Mutations in an antibody Fv against a FeoA family protein

The target, a FeoA family protein from the TACK group: MLPLSELKQGSRGRVVSIAAGHGATRRLMEMGLIPGETVEVLSNYFGPVVVRVRGVTFALGRGLASKVLVEVIE

The starting antibody Fv: VH: EVQLVQSGAEVKKPGSSVKVSCKASGGTFSYSIISWVRQAPGQGLEWMGVIRVIDDKTNYAQKFQGRVTITADESTSTAYMELSSLRSEDTAVYYCARTFGYSDEDSALYWGQGTLVTVSS VL: NFMLTQPHSVSESPGKTVTISCTRSSGSGVTLVVQWYQQRPGSAPTTVIYENSERPSGVPDRFSGSIDSSSNSASLTISGLKTEDEADYYCQSFDVTSGVFVFGGGTKLTVL

Here is the predicted structure of the unmutated complex.
């Protein structure tokens, strides 16, 4: 189990929990980053972490991404 | 605490190269993402390129592709930027700026003090 | 690559509030993630806002940042203006398509 910000580009994870304050947790869950959901990391090299969740692509700052705990699935 | 200390000012002739160093302290150096940004006199900030230290992956602004090389030396916790084929338009203050790719430290960019490079005949 | 557009200058009196805009050009479909840098004359830049709204340690809470997805823009707001806030301010984002960092042209803040 590791922060989403640590997933390698091209890998997938399953959301386990969100370790954030009330407002950040609500924002992340509204984006679809909820426990059990699959997230695909499209970019994680130099800038924000770019992910795809249920076909929707969006960017997360690395600080916010670090609050999303995942298990690597591929 | 995170600190970046750059090498001193340089005066160069057109056609030569310059290599600016950026020594980092604080945090784990291999987790660094280090950009180089320059600022010509009276002008704004211009991004040149970036290195991810852990795997030496780089990317450069198209304007500098072929002239700039960014490297890092983990044994000395130092990043370098080398700019070749210098012209008078390359006169600027060159900054390194560091953030972390793996840490729960704030992801704010930490800036070096800047290095003046003057290119004159 | 997209561009980030800032006003060239803004001015306001001490104690008042100023907002500096940063607008991303069209053609991006990814959420905007913006940093803000302050540069006083003769000094290196320092970060005042990162990840749209976060303040680094030591930055006073009168500095705040926000984004507006509908206008594809970010804003830096400085309340309770002080004369030491007089500086150049740059926004910065990342173009995920080309993998490059993008800086706005900078805004000169004058505190009169």

HC and LC mark the antibody's heavy and light chains, each numbered sequentially; residues without either label are the target's. The site includes a loop from Asn44 to Pro48, a strand carrying Phe58 and Ala59, and a helix beginning at Arg62. Both chains surround Phe46, while the LC also meets the strand and helix. All structures and binding outcomes here are computed, not measured. Each mutant is built on and compared with the reference, the best design so far.

Is the effect of LC phenylalanine 94 to serine on affinity positive, negative, or null?

Prediction: Strongly negative. In CDR-L3, LC Phe94 lies against Phe46, Gly47 and Pro48. With serine, the complex cannot be placed reliably, so its contacts are unknown. The loop probably needs the broad support of an aromatic ring.

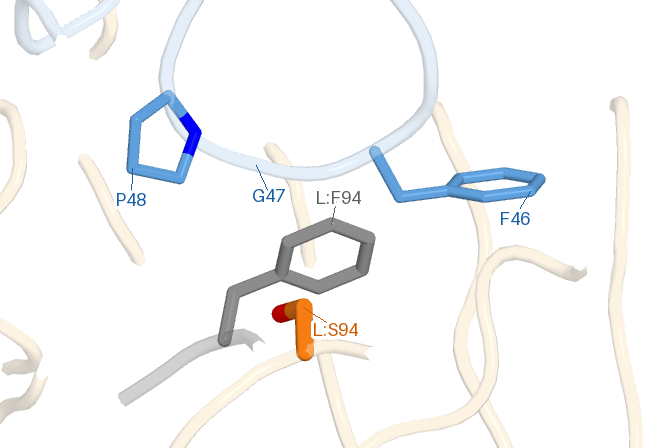
LC phenylalanine 94 to serine beside Phe46, Gly47 and Pro48, with the old side chain gray, the new orange and the target blue. Dashes in these pictures mark polar contacts in a single prediction; the text goes by what most predictions agree on, which may be fewer bonds.

Does LC threonine 31 to asparagine tighten or loosen the modelled complex?

Prediction: It tightens it greatly, and this mutant becomes the reference. Both CDR-L1 residues hydrogen-bond to the Ala59 backbone. Asparagine also rests against Ala59, while LC Val33 loses contact with Pro48. The amide may suit the strand better, but these small shifts hardly explain so large a gain.

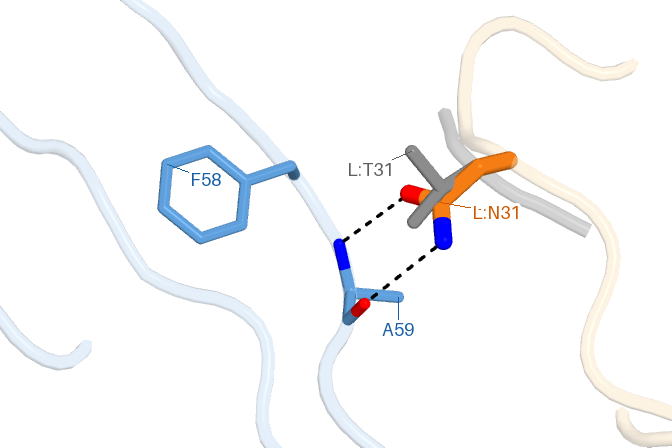
LC threonine 31 to asparagine, beside Phe58 and Ala59.

Is HC glycine 101 to methionine, together with LC glutamate 51 to threonine, favourable or unfavourable for binding?

Prediction: Unfavourable. In CDR-L2, LC Glu51 lies against Gly61 and Gly63 and hydrogen-bonds to the backbone of Arg62, Gly63 and Leu64; threonine only grazes Gly61. HC Met101, in CDR-H3, keeps glycine's backbone bond to Arg62, though HC Ile33 leaves that residue. The lost glutamate bonds are the likelier cause, but the pair cannot establish that.

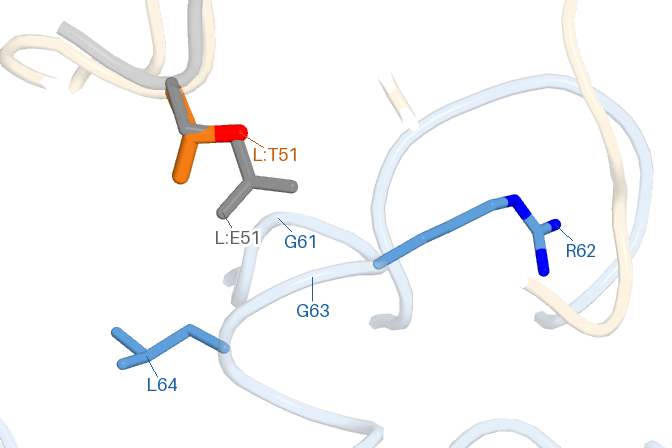
LC glutamate 51 to threonine, beside Gly61 through Leu64.

Does the LC glutamate 51 to serine mutant lose affinity?

Prediction: Yes, a great deal. Serine also just brushes Gly61, and the backbone bonds vanish. The first turn of a helix exposes NH groups that suit a negative carboxylate, and a short, neutral hydroxyl presumably cannot cap them.

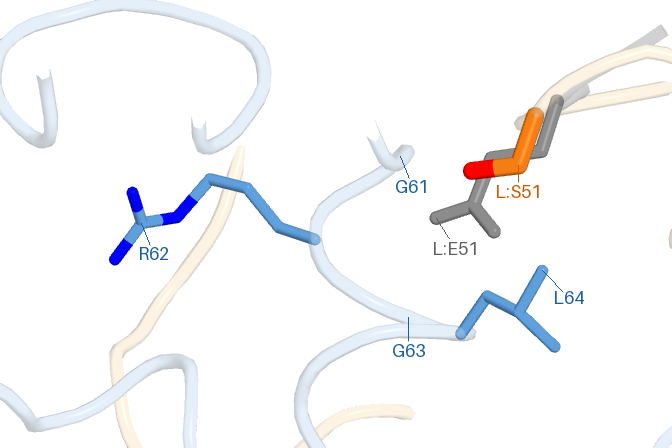
LC glutamate 51 to serine, beside Gly61 through Leu64.

Is the effect of LC glycine 99 to glutamine on affinity positive, negative, or null?

Prediction: Positive, and the mutation joins the reference. The CDR-L3 glycine scarcely meets Phe46, whereas glutamine hydrogen-bonds to Ser43, and LC Val33 regains Pro48. A long polar side chain seems to extend the interface to a partner glycine cannot reach.

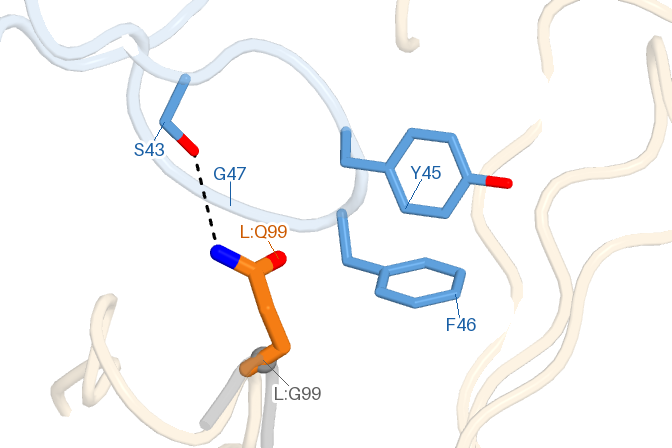
LC glycine 99 to glutamine, beside Ser43, Tyr45, Phe46 and Gly47.

Does HC glycine 101 to isoleucine tighten or loosen the modelled complex?

Prediction: Neither, so the reference keeps glycine. The bond to Arg62 comes from the antibody's backbone, which either residue supplies, and the added side chain finds no new partner.

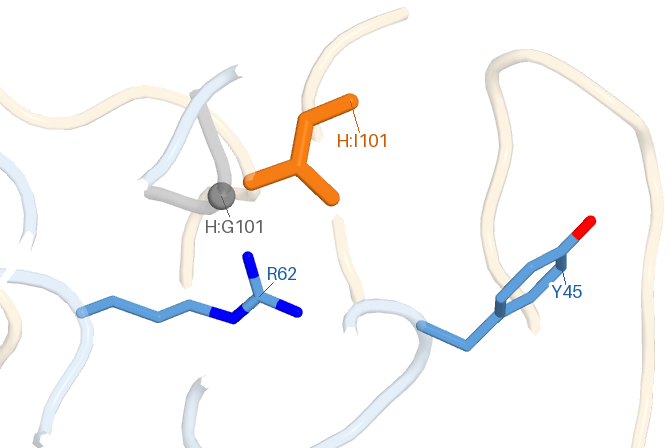
HC glycine 101 to isoleucine, beside Tyr45 and Arg62.

Is HC tyrosine 102 to asparagine favourable or unfavourable for binding?

Prediction: It looks neutral, and tyrosine stays. This CDR-H3 ring leans on Glu6, which asparagine hardly reaches. That contact apparently contributes little, despite the size of the ring.

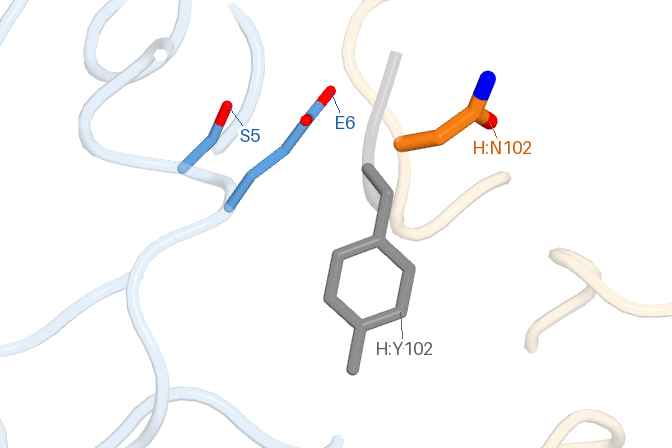
HC tyrosine 102 to asparagine, beside Ser5 and Glu6.

Does the mutant combining HC lysine 57 to leucine and HC glycine 101 to leucine lose affinity?

Prediction: No, it gains affinity, and both mutations enter the reference. In CDR-H2, HC Lys57 lies against Tyr45, whereas leucine meets Phe46. HC Leu101 retains the backbone bond to Arg62. HC Arg52 gains a bond to the Tyr45 backbone, LC Gln99 settles against Tyr45, and HC Ile33 leaves Arg62. A more hydrophobic wall around Phe46 is a plausible reason, though neither leucine is tested alone.

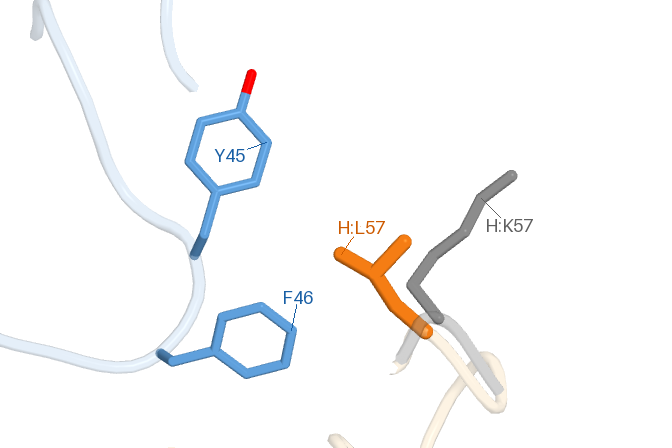
HC lysine 57 to leucine, beside Tyr45 and Phe46.

Is the effect of HC serine 103 to glutamine on affinity positive, negative, or null?

Prediction: Null, so serine stays. This CDR-H3 serine skims Ser66, and glutamine skims Arg62 and Gly63 as well. Extra reach seems worth little without a hydrogen bond or close packing.

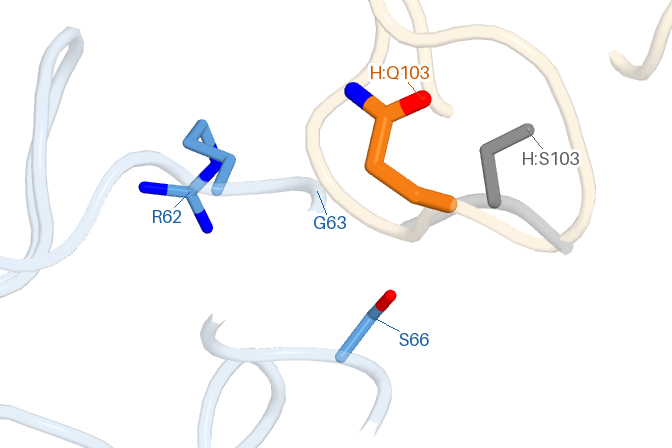
HC serine 103 to glutamine, beside Arg62, Gly63 and Ser66.

Does HC arginine 52 to asparagine tighten or loosen the modelled complex?

Prediction: It loosens it. From CDR-H2, arginine bonds to the backbone of Asn44 and Tyr45 and lies along Tyr45 and Phe46. Asparagine keeps only the Tyr45 bond and the Phe46 contact. LC Val33 also loses Pro48, and LC Gln99 loses Tyr45. The shorter side chain probably cannot span the loop.

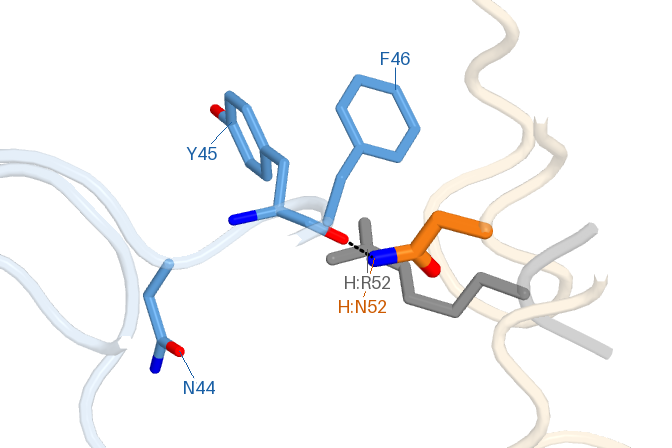
HC arginine 52 to asparagine, beside Asn44, Tyr45 and Phe46.

Is HC arginine 52 to asparagine, paired with LC glutamine 99 to asparagine, favourable or unfavourable for binding?

Prediction: Very unfavourable. HC Asn52 again misses Asn44, while LC Asn99 keeps the Ser43 bond but shifts from Tyr45 to Phe46. Despite new packing at Arg62, Phe58 and Pro48, LC Glu54 loses its salt bridge to Arg27, LC Asn31 its packing against Ala59, and LC Val33 its contact with Pro48. Comparison with the previous mutant suggests that shortening LC Gln99 adds a cost in this setting.

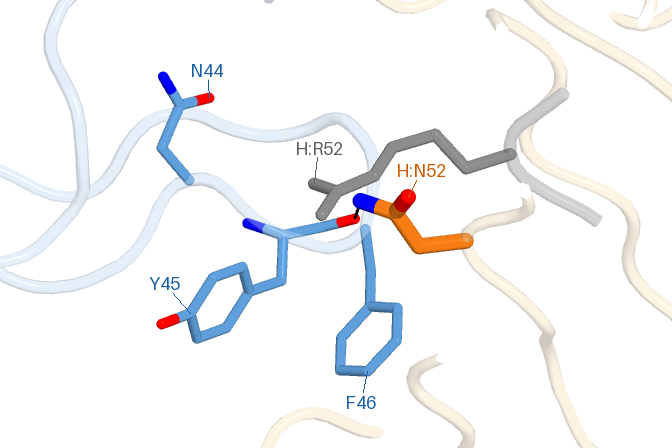
HC arginine 52 to asparagine in the double mutant, beside Asn44, Tyr45 and Phe46.

Does the mutant combining HC valine 50 to isoleucine and HC leucine 101 to tyrosine lose affinity?

Prediction: No, affinity is about preserved, and the reference stands. Isoleucine, in CDR-H2, meets Phe46 as valine does, and tyrosine trades the backbone bond to Arg62 for packing. LC Gln99 gains a bond to the Phe46 backbone, while packing lapses between HC Arg52 and Tyr45 and between LC Phe101 and Phe46. These exchanges may simply balance.

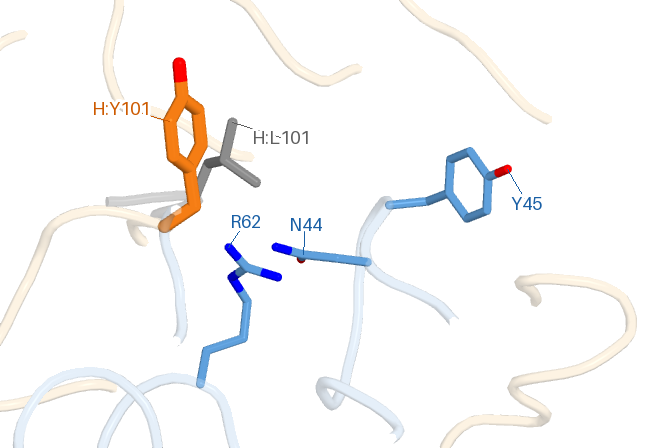
HC leucine 101 to tyrosine, beside Asn44, Tyr45 and Arg62.

Is the effect of HC arginine 52 to tyrosine on affinity positive, negative, or null?

Prediction: Strongly negative. Tyrosine still lies against Tyr45 and Phe46 but makes none of arginine's backbone bonds. HC Ile33 and HC Leu57 lose Phe46, and HC Leu101 loses its bond to Arg62. The rigid ring may push the loop out of its seat.

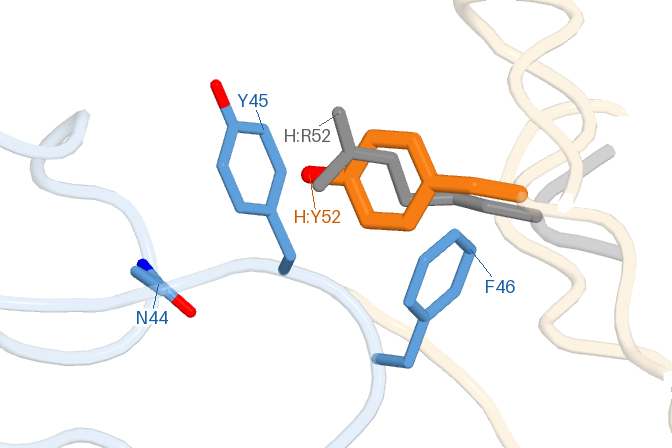
HC arginine 52 to tyrosine, beside Asn44, Tyr45 and Phe46.

Does HC isoleucine 51 to tryptophan tighten or loosen the modelled complex?

Prediction: Neither, and isoleucine stays. Both residues make only glancing contact with Phe46. Although its CDR-H2 neighbours engage the target, this side chain probably points away, leaving the interface indifferent to its bulk.

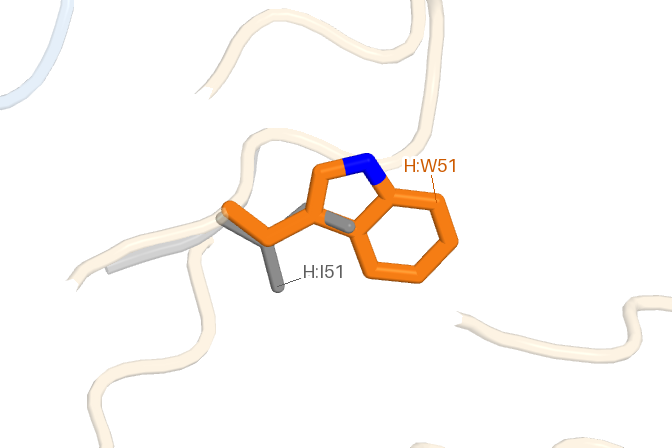
HC isoleucine 51 to tryptophan, with no target residue near enough to draw.

Is HC arginine 52 to serine favourable or unfavourable for binding?

Prediction: Unfavourable. Serine keeps contact with Phe46 but gives up the Tyr45 packing and the bonds to the loop backbone. New packing of HC Leu101 against Arg62 and LC Gln99 against Phe46 does not compensate. Every replacement for this arginine loses the Asn44 bond, which suggests that its reach as a hydrogen-bond donor matters.

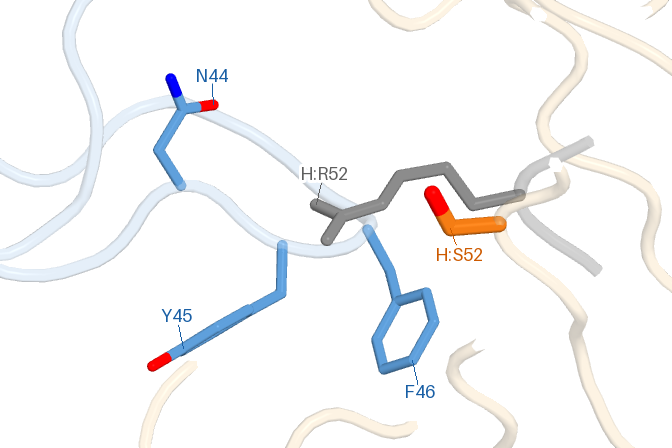
HC arginine 52 to serine, beside Asn44, Tyr45 and Phe46.

Does the mutant combining HC leucine 101 to serine and LC asparagine 31 to threonine lose affinity?

Prediction: Yes, affinity falls. HC Ser101 loses the backbone bond and merely brushes Ser5 and Arg62. HC Ile33 regains Arg62, while HC Arg52 stops packing against Tyr45. LC Thr31 keeps asparagine's bond and packing at Ala59. The earlier single mutant suggests threonine bears some of the cost, although its contacts do not show why.

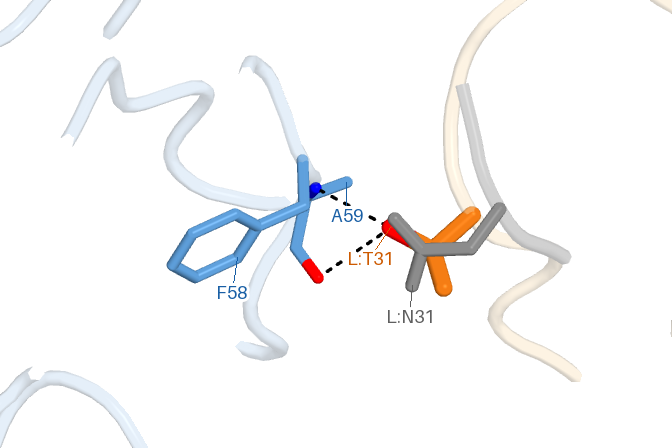
LC asparagine 31 to threonine, beside Phe58 and Ala59.

Is the effect of HC valine 50 to tryptophan on affinity positive, negative, or null?

Prediction: Strongly negative. Tryptophan reaches Tyr45 as well as valine's partner Phe46, but HC Arg52, HC Leu57 and HC Asn59 all lose Phe46. The large indole seems to overfill a pocket that accommodates valine or isoleucine.

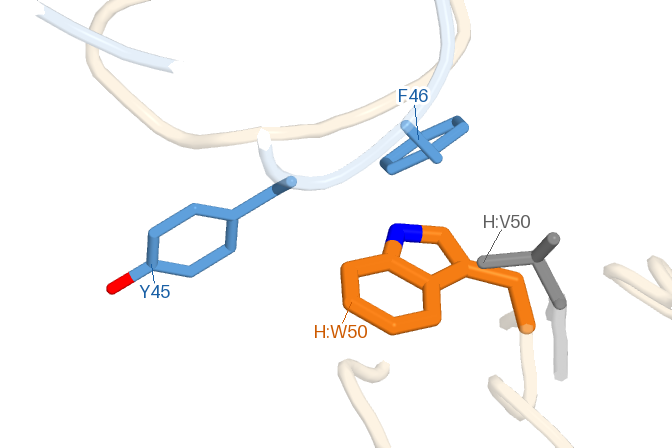
HC valine 50 to tryptophan, beside Tyr45 and Phe46.

Does LC phenylalanine 94 to tyrosine tighten or loosen the modelled complex?

Prediction: Neither, so phenylalanine stays. Tyrosine preserves the packing from Phe46 to Pro48 and adds a bond to the Phe46 backbone, but LC Gln99 loses its Ser43 bond and HC Arg52 its Tyr45 packing. The ring appears to be what counts, with no net benefit from the hydroxyl.

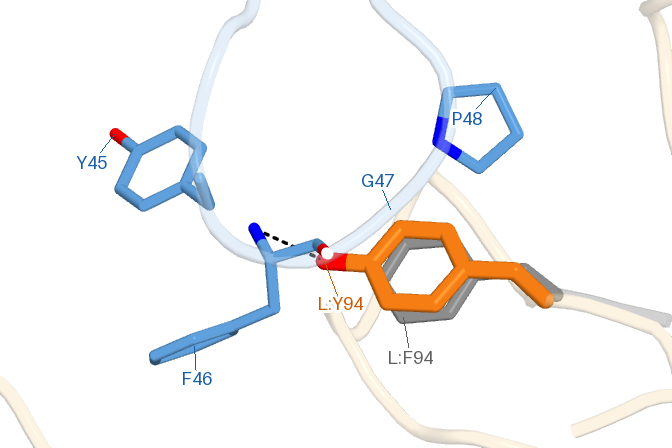
LC phenylalanine 94 to tyrosine, beside Tyr45 through Pro48.

The best design carries LC threonine 31 to asparagine, LC glycine 99 to glutamine, HC lysine 57 to leucine and HC glycine 101 to leucine. It is predicted to bind far better than the start, and its interface is modelled with confidence.

Its sequence: VH: EVQLVQSGAEVKKPGSSVKVSCKASGGTFSYSIISWVRQAPGQGLEWMGVIRVIDDLTNYAQKFQGRVTITADESTSTAYMELSSLRSEDTAVYYCARTFLYSDEDSALYWGQGTLVTVSS VL: NFMLTQPHSVSESPGKTVTISCTRSSGSGVNLVVQWYQQRPGSAPTTVIYENSERPSGVPDRFSGSIDSSSNSASLTISGLKTEDEADYYCQSFDVTSQVFVFGGGTKLTVL

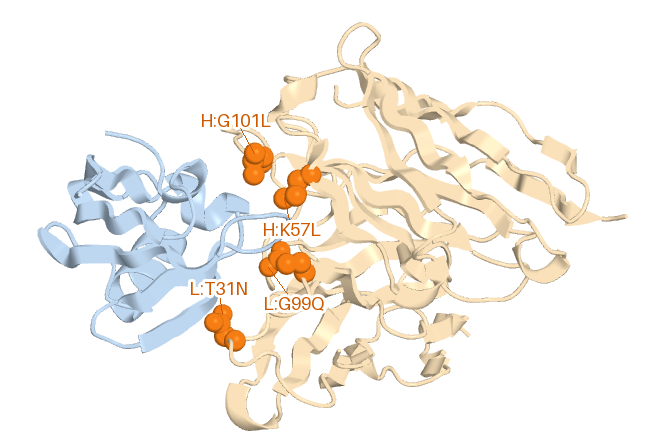
The whole final complex, with the target pale blue, the antibody pale orange and the side chains that differ from the start as orange spheres.

What, then, does this target want from a binder? The predictions favour a snug, largely hydrophobic pocket for Phe46, with an aromatic ring at LC 94 and a modest aliphatic side chain at HC 50, completed by HC Ile33, HC Leu57, HC Asn59 and LC Phe101. Leucine at HC 57 is favoured together with leucine at HC 101, a position that also tolerates other bulky residues.

Around that pocket, they favour polar side chains that reach the target's backbone: arginine at HC 52 for Asn44 and Tyr45, glutamate at LC 51 for the start of the helix, and asparagine at LC 31 for Ala59. Glutamine at LC 99 adds a bond to Ser43, while the mutations tried at HC 51, HC 102 and HC 103 matter little. The predictions argue against shortening LC Glu51, replacing HC Arg52, removing the ring at LC 94, or crowding Phe46 with tryptophan at HC 50.